# A helical minibinder against a Lactococcus Spx/MgsR protein

Our starting design is a 64-residue minibinder that rests its second and third helices, and the loop between them, against an Spx/MgsR family RNA polymerase-binding regulatory protein from Lactococcus.

Target sequence: MSDEVIKVYYSVGRKSATVRKLEKWFQMHQMEYQLLTFGSLTQKELLNILYLTDQGFSDIIRSKIKNPSLNKLLNQAIDKYTVPEMLDFLLEHHYLLKSPIAIKDHKLQIGYNEEELRQFIHRERRIVEQRYHFSQ

Starting binder: MSEEEKLVEKMKKLAEKVDSEESYRSAMDEMSDILISHGASQELLKAYIKIAKEAAKRYRRLKR

Predicted complex (target, then binder):
Amino acid sequence: MSDEVIKVYYSVGRKSATVRKLEKWFQMHQMEYQLLTFGSLTQKELLNILYLTDQGFSDIIRSKIKNPSLNKLLNQAIDKYTVPEMLDFLLEHHYLLKSPIAIKDHKLQIGYNEEELRQFIHRERRIVEQRYHFSQ
Amino acid sequence: MSEEEKLVEKMKKLAEKVDSEESYRSAMDEMSDILISHGASQELLKAYIKIAKEAAKRYRRLKR
Repeated sequence: MSDEVIKVYYSVGRKSATVRKLEKWFQMHQMEYQLLTFGSLTQKELLNILYLTDQGFSDIIRSKIKNPSLNKLLNQAIDKYTVPEMLDFLLEHHYLLKSPIAIKDHKLQIGYNEEELRQFIHRERRIVEQRYHFSQ
Repeated sequence: MSEEEKLVEKMKKLAEKVDSEESYRSAMDEMSDILISHGASQELLKAYIKIAKEAAKRYRRLKR
């Protein structure tokens, strides 16, 4: 279950240029990744993303929503909804989420930032390669 | 103590018992279930984030 593949959740369309930059970065560093749309997220998967954030929902919600009605709904939800209600709200309105979101194990990257992406570089996969190994 | 305070205490005990990959994954599952099934407030979410990070830190120290 310790899945070695980086999962990249994204919003089809508007974020495709940023997603392509992320893909090129992973490819240049020879990292495997799996692209998944936000439509494939479950409540539990979204909650797993949240625990890796510092501030919870505010870290994953887009900072600028131009539609006034949607912005009003979001402001009402973010202050008042229970956690499961907020998860359902975001899964129904996944365009409110920042894109892309890359996750593996305890590592989380929101958007594209070359310095932050270095967290996914395993420092020398080869540090050990003895026959039997190393830890017991 | 309030219902959510009992849930915070339960989550803290789960995190304190992490000593293997199995117990870590079990603890994370149980904490997730608490947040979802109890209609948790966003205040409980903030507690969860802190407690889950502590559980993950214990697990990373155990990973050998």

Every structure and binding effect here is a computed prediction, not a laboratory measurement.

From binder helix 2, Leu35 and Ile36 cover target Leu47, Asp33 forms a salt bridge with target Lys44, and Tyr24 hydrogen-bonds to target Tyr51. Binder Met28, Tyr48, Ile49 and Ala52 gather around that same ring. In the loop, Ala40 shares a backbone hydrogen bond with target Val83, while Gln42 and Leu45 of helix 3 lie against target Phe57. Each variant is made from, and compared with, the best design so far, which we call the parent sequence.

## The loop and the surrounding helices

Is Y24V+A40L+S41F+A56I worth synthesizing if we want tighter binding? No, it is predicted to bind far worse. No reliable bound arrangement emerges, so we must reason from the old contacts. Valine cannot make the hydrogen bond from binder Tyr24 to target Tyr51, and leucine may crowd the loop against target Val83. Binder Ser41 and Ala56 only graze the target in the parent sequence, but none of the four mutations can be singled out.

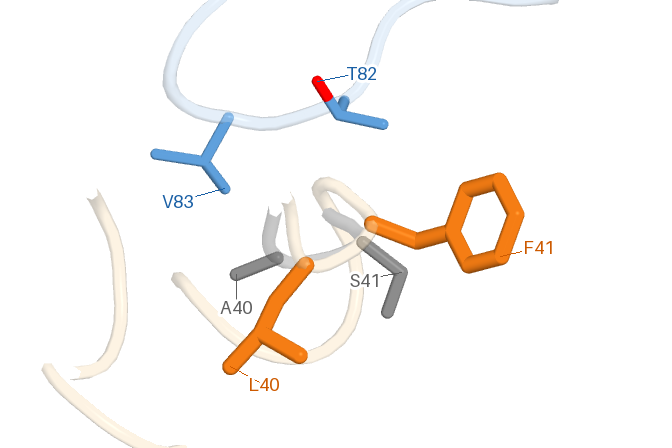
A40L and S41F beside target Thr82 and Val83, with old side chains in gray, new ones in orange and target residues in blue. These views use one predicted model apiece and draw its polar contacts as dashes; only those that persist from model to model count as bonds in the text.

How is binding affected by A15V? Hardly at all, by prediction, and the parent sequence stays. Neither side chain at this helix 1 position keeps contact with the target. The hydrogen bond from binder Tyr24 to target Tyr51 disappears, suggesting that this bond alone is dispensable.

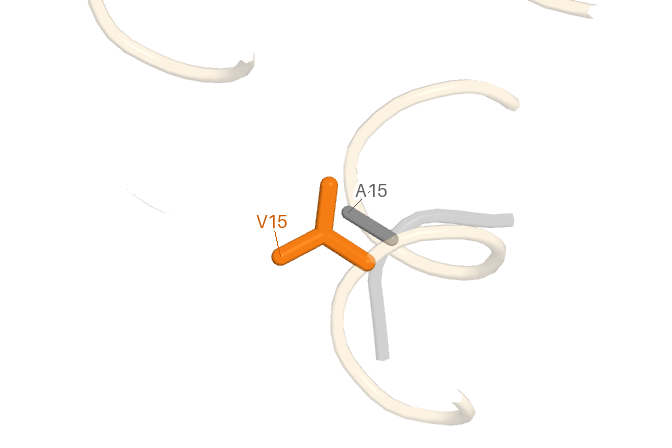
A15V, with no target residue near enough to draw.

What does K13E+R25K+A56S+R60M do to recognition of the target? Predicted recognition improves, and this becomes the parent sequence. On helix 3, Met60 settles against target His106, which arginine only brushes; methionine's flexible, nonpolar chain suits a ring surface. Binder Ser56 skims target Tyr51 and His106, Lys25 just reaches target Met1, and Glu13 has no lasting contact. Although Met60 makes the clearest new contact, the gain belongs to the set.

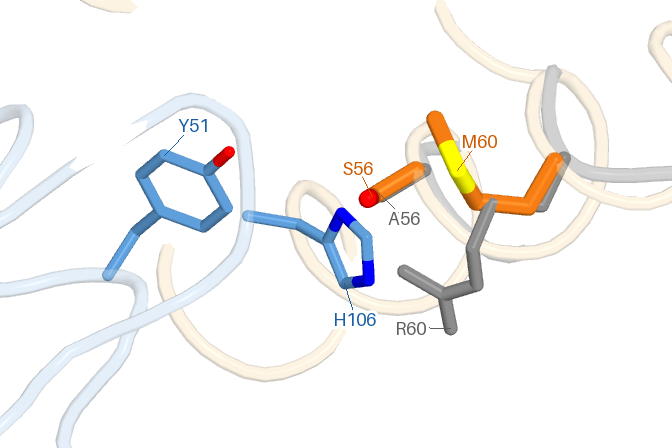
A56S and R60M near target Tyr51 and His106.

Would S41P be worth making for a tighter hold? Likely yes: modelled binding is better, and we carry it forward. Serine at this loop position lightly touches target Val83, and proline also grazes Thr82. The larger changes lie nearby. Binder Gln42 gains a hydrogen bond to the backbone of target Ala77 and contact with Tyr81, and binder Lys46 bonds to target Gln55, although binder Ala40 and Leu45 lose their packing against Val83. Proline restricts the backbone, so it may steady the start of helix 3.

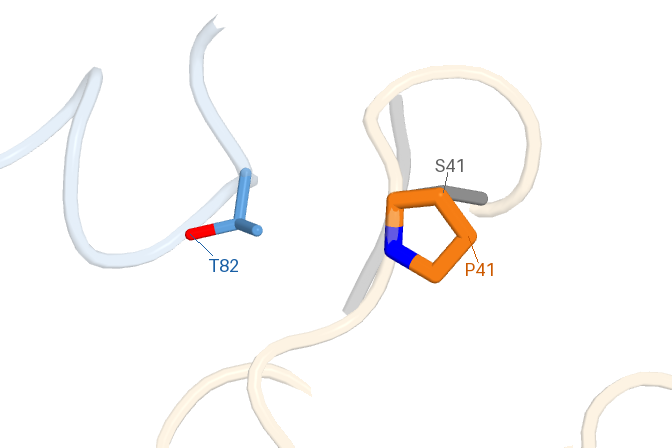
S41P next to target Thr82.

How does binding respond to Y24F+L35S+A40Y+K46T? Very negatively, the prediction says, and no dependable complex appears. Phenylalanine lacks the hydroxyl that bonds to target Tyr51, serine gives up leucine's nonpolar cover of target Leu47, and threonine is probably too short to reach target Gln55. Tyrosine may also be too large for the loop beside target Val83. Any of these could contribute.

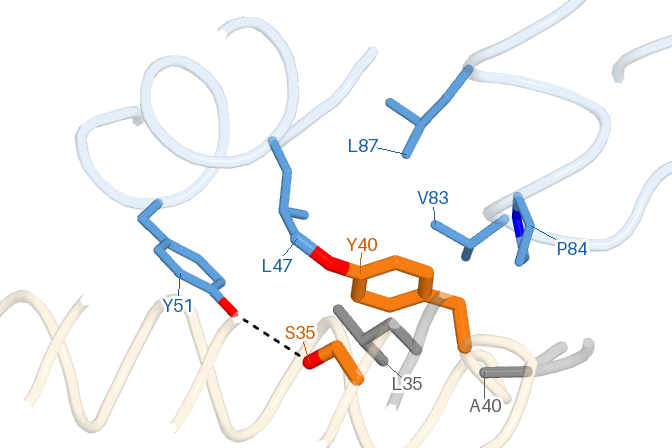
A40Y and L35S among target Leu47, Tyr51, Val83, Pro84 and Leu87.

## Along the target from Lys44 to Gln55

How well is the target recognised with S32K+S56M? Computed recognition improves, and both mutations join the parent sequence. On helix 2, Ser32 rests only against target Lys44, whereas Lys32 also lies along Leu47 and hydrogen-bonds to Asn48. Lysine's hydrocarbon stem and polar tip seem well matched to this mixed surface. Binder Met56 turns a glancing touch on target His106 into packing, while binder Ile36 and Ala40 regain contact with target Lys44 and Val83, respectively. This variant cannot divide the credit between its mutations.

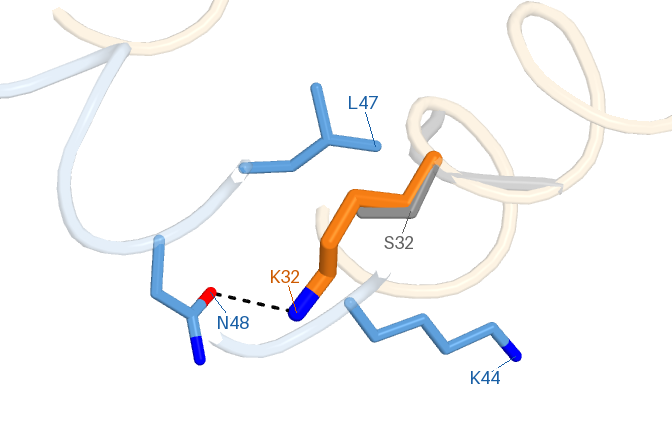
S32K with target Lys44, Leu47 and Asn48.

Should we synthesize K53W in search of tighter binding? No, it is expected to bind much worse. Lys53 on helix 3 lies across target Tyr51 and Leu52, bonds to the backbone of Thr53 and forms a salt bridge with Asp54. With tryptophan, the binder docks differently, placing the new ring against target Phe57, Ile78, Val83 and Met86, with a hydrogen bond to the Tyr81 backbone. Those contacts look attractive, but apparently do not repay the loss of the original arrangement and its charge pair.

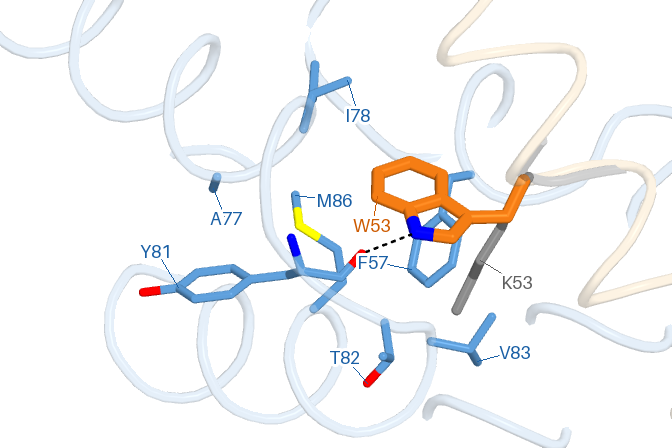
K53W, with the earlier binder overlaid on the variant's pose, near target Phe57, Ile78, Tyr81, Val83 and Met86.

What happens to binding with K46L? Very little in the prediction, so lysine stays. A hydrogen bond from helix 3 to target Gln55 gives way to nonpolar contact with the same residue, seemingly an even trade.

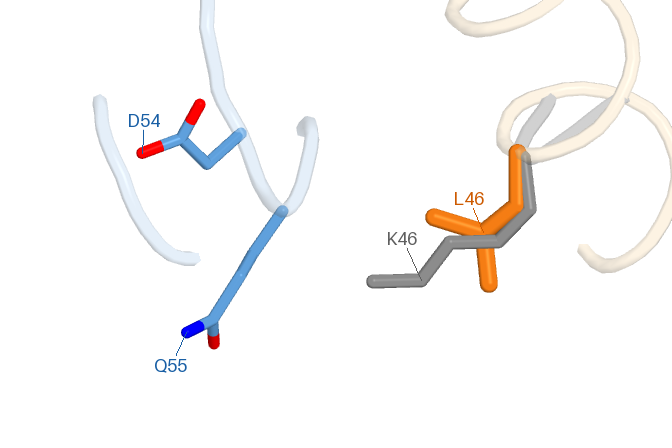
K46L beside target Asp54 and Gln55.

What is the effect of K32F+A40V on recognition? Predicted recognition suffers badly. Binder Phe32 still covers target Lys44 and Leu47 but cannot hydrogen-bond to Asn48. Binder Asp33 loses its salt bridge, and Ile36 leaves target Lys44 and Leu47 while gaining Pro84. New contacts with target His106 and Ile78 do not compensate. Because binder Val40 keeps alanine's interactions with target Val83, the visible damage centres on helix 2, though either mutation might cause it.

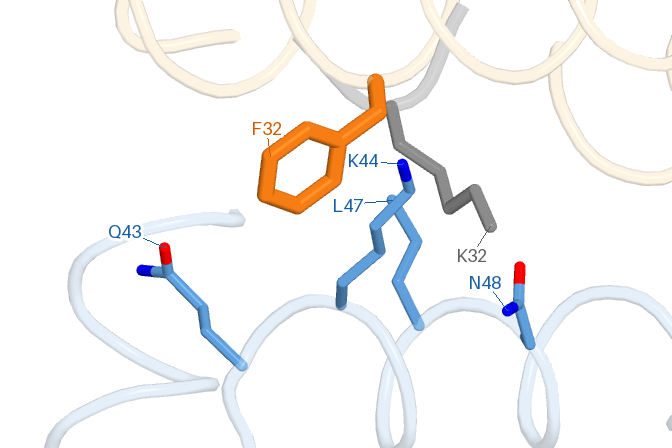
K32F among target Gln43, Lys44, Leu47 and Asn48.

## The His106 edge and the patch between Leu47 and Val83

Is V8I+K17E+S20D+M56S worth making for higher affinity? Probably not; predicted binding looks unchanged, and we keep the parent sequence. The first three positions, in helix 1 and the following loop, have no stable target contact before or after. Binder Ser56 only skims target Tyr51 and His106, so methionine's packing on His106 seems optional. By inference, Lys32 is the likelier source of the earlier gain.

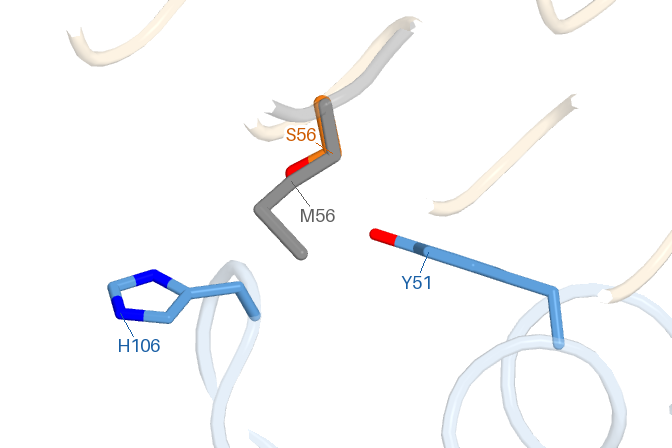
M56S near target Tyr51 and His106.

How is binding affected by D29Q+A40L+I49V+M56Q? It falls sharply in the prediction, leaving no trustworthy structure to inspect. Gln29 removes the charge that binder Asp29 pairs with target Lys44, Val49 shortens a side chain resting on target Tyr51, and Gln56 puts a polar group where methionine meets target His106. Binder Ala40 is enlarged again, which makes crowding at the loop plausible but unproven.

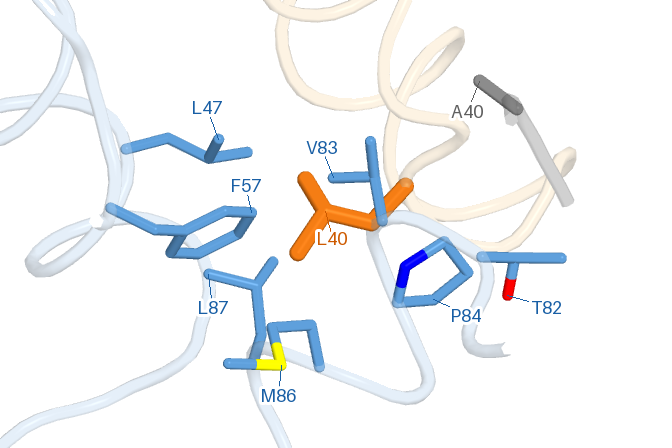
A40L, overlaid on the earlier design's pose, near target Leu47, Phe57, Val83 and Pro84.

How does I36Y+P41A change recognition? Modelled recognition is far poorer. Binder Ile36 fits against target Gln43, Lys44 and Leu47, but tyrosine meets Pro84 instead, and the binder shifts. Ala41 in the loop gains a backbone hydrogen bond with target Tyr81 and contact with Thr82 and Val83. Meanwhile binder Tyr24 and Met28 release target Tyr51, and Asp29 loses its salt bridge. A bulky ring, a looser loop or both may be displacing helix 2.

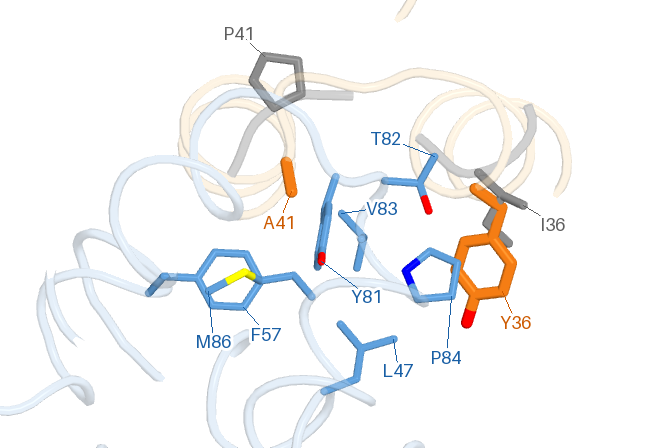
I36Y and P41A, with the earlier binder overlaid on the variant's pose, near target Leu47, Tyr81, Thr82, Val83 and Pro84.

Does G39S+M60R merit synthesis if tighter binding is the goal? Probably not; computed binding is about the same, and neither mutation is kept. Ser39 in the loop leans on target Thr82, which glycine scarcely reaches, and binder Gln42 adds contact with target Met86. Arginine at binder position 60 now lies against target His106 as methionine does, so methionine seems not to be essential there.

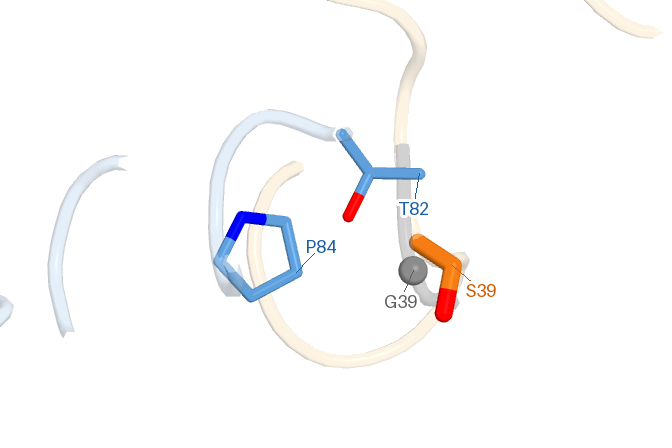
G39S beside target Thr82 and Pro84.

What does I36V do to binding? Nothing much, by prediction, and isoleucine stays. The shorter valine retains target Gln43 but loses Lys44 and Leu47, while binder Leu35 picks up target Val83. A small trim appears tolerable, perhaps because binder Lys32 also covers the lost residues.

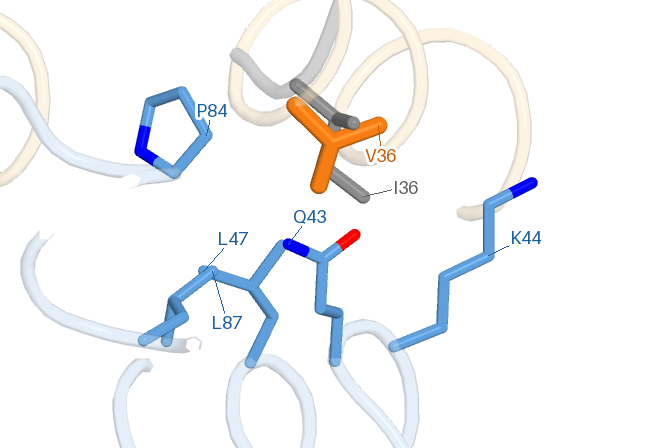
I36V with target Gln43, Lys44, Leu47, Pro84 and Leu87.

How does recognition fare with G39S+M56A? It looks essentially the same in the model, so the parent sequence stands. Binder Ser39 again meets target Thr82, while Ala56 gives up target His106 and merely brushes Tyr51. Once more, a long side chain at position 56 seems unnecessary.

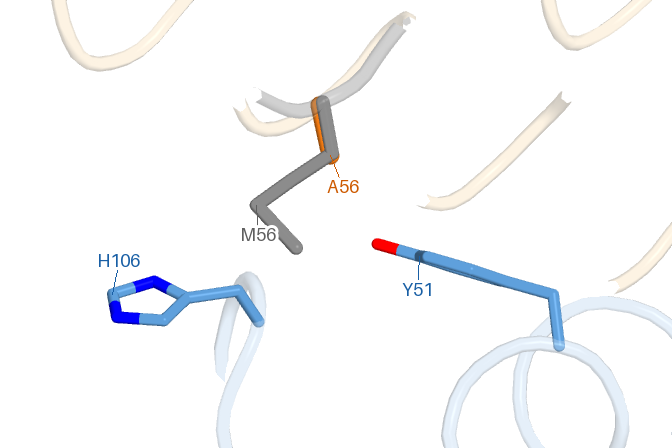
M56A near target Tyr51 and His106.

Is L35F a variant to synthesize for stronger binding? No, predicted binding is far worse. Leucine on helix 2 sits against target Leu47, whereas phenylalanine turns to Val83. Binder Ala40 loses its packing on Val83, Lys32 loses contact with target Lys44, and Tyr48 loses a hydrogen bond to the target's Leu47 backbone, although Gln42 gains target Ile78. Both side chains are hydrophobic, so this single mutation suggests that shape matters: the rigid ring probably pushes its neighbours out of place.

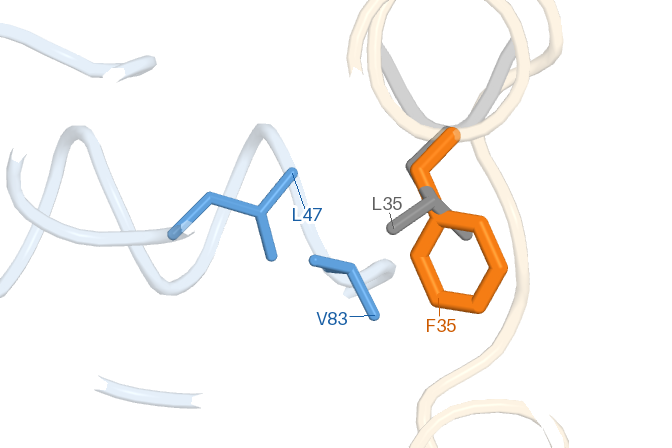
L35F with target Leu47 and Val83.

How is binding affected by D29E? It isn't, really, according to the prediction, and aspartate stays. Both acids reach from helix 2 to form a salt bridge with target Lys44, suggesting that the flexible lysine accommodates either length.

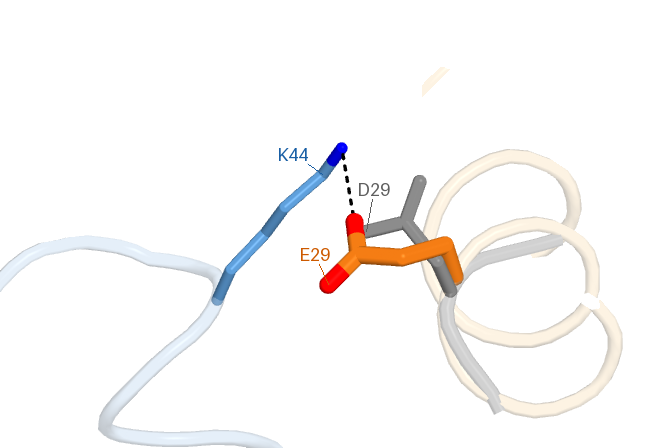
D29E beside target Lys44.

## The whole interface

The best design carries K13E+R25K+S32K+S41P+A56M+R60M. It is predicted to bind far better than the start, with a confidently modelled interface.

Final binder: MSEEEKLVEKMKELAEKVDSEESYKSAMDEMKDILISHGAPQELLKAYIKIAKEAMKRYMRLKR

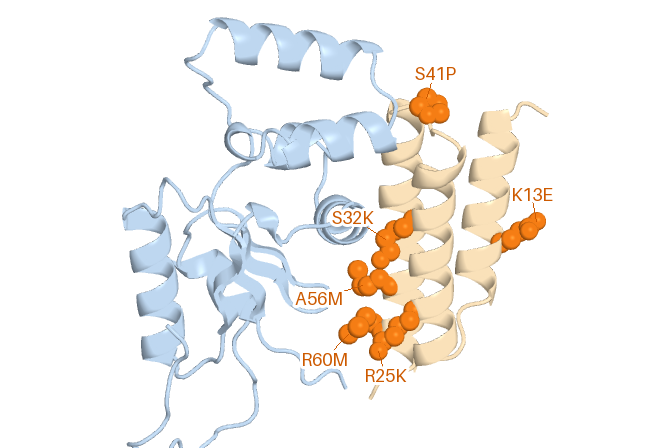
The final complex, with the target in pale blue, the binder in pale orange and side chains that differ from the start as orange spheres.

What does this target want from a binder? On helix 2, the predictions favor aliphatic side chains near target Leu47: leucine at 35, and isoleucine or valine at 36. Around them they favor Lys32 reaching target Asn48, and acids at 29 and 33 facing target Lys44. In the loop they favor Pro41 and a small Ala40 against target Val83. On helix 3, they favor Gln42 bonding to the target backbone, Leu45 on target Phe57, and Lys53 pairing with target Asp54. Binder Met28, Tyr48, Ile49 and Ala52 supply a largely nonpolar seat for target Tyr51, while binder positions 46, 56 and 60 appear more forgiving.

The predictions argue against adding large rings within the interface, most clearly at binder positions 35 and 53 and possibly at 32 and 36. They also caution against enlarging Ala40: every variant that does so is predicted to bind far worse, although each carries other mutations too.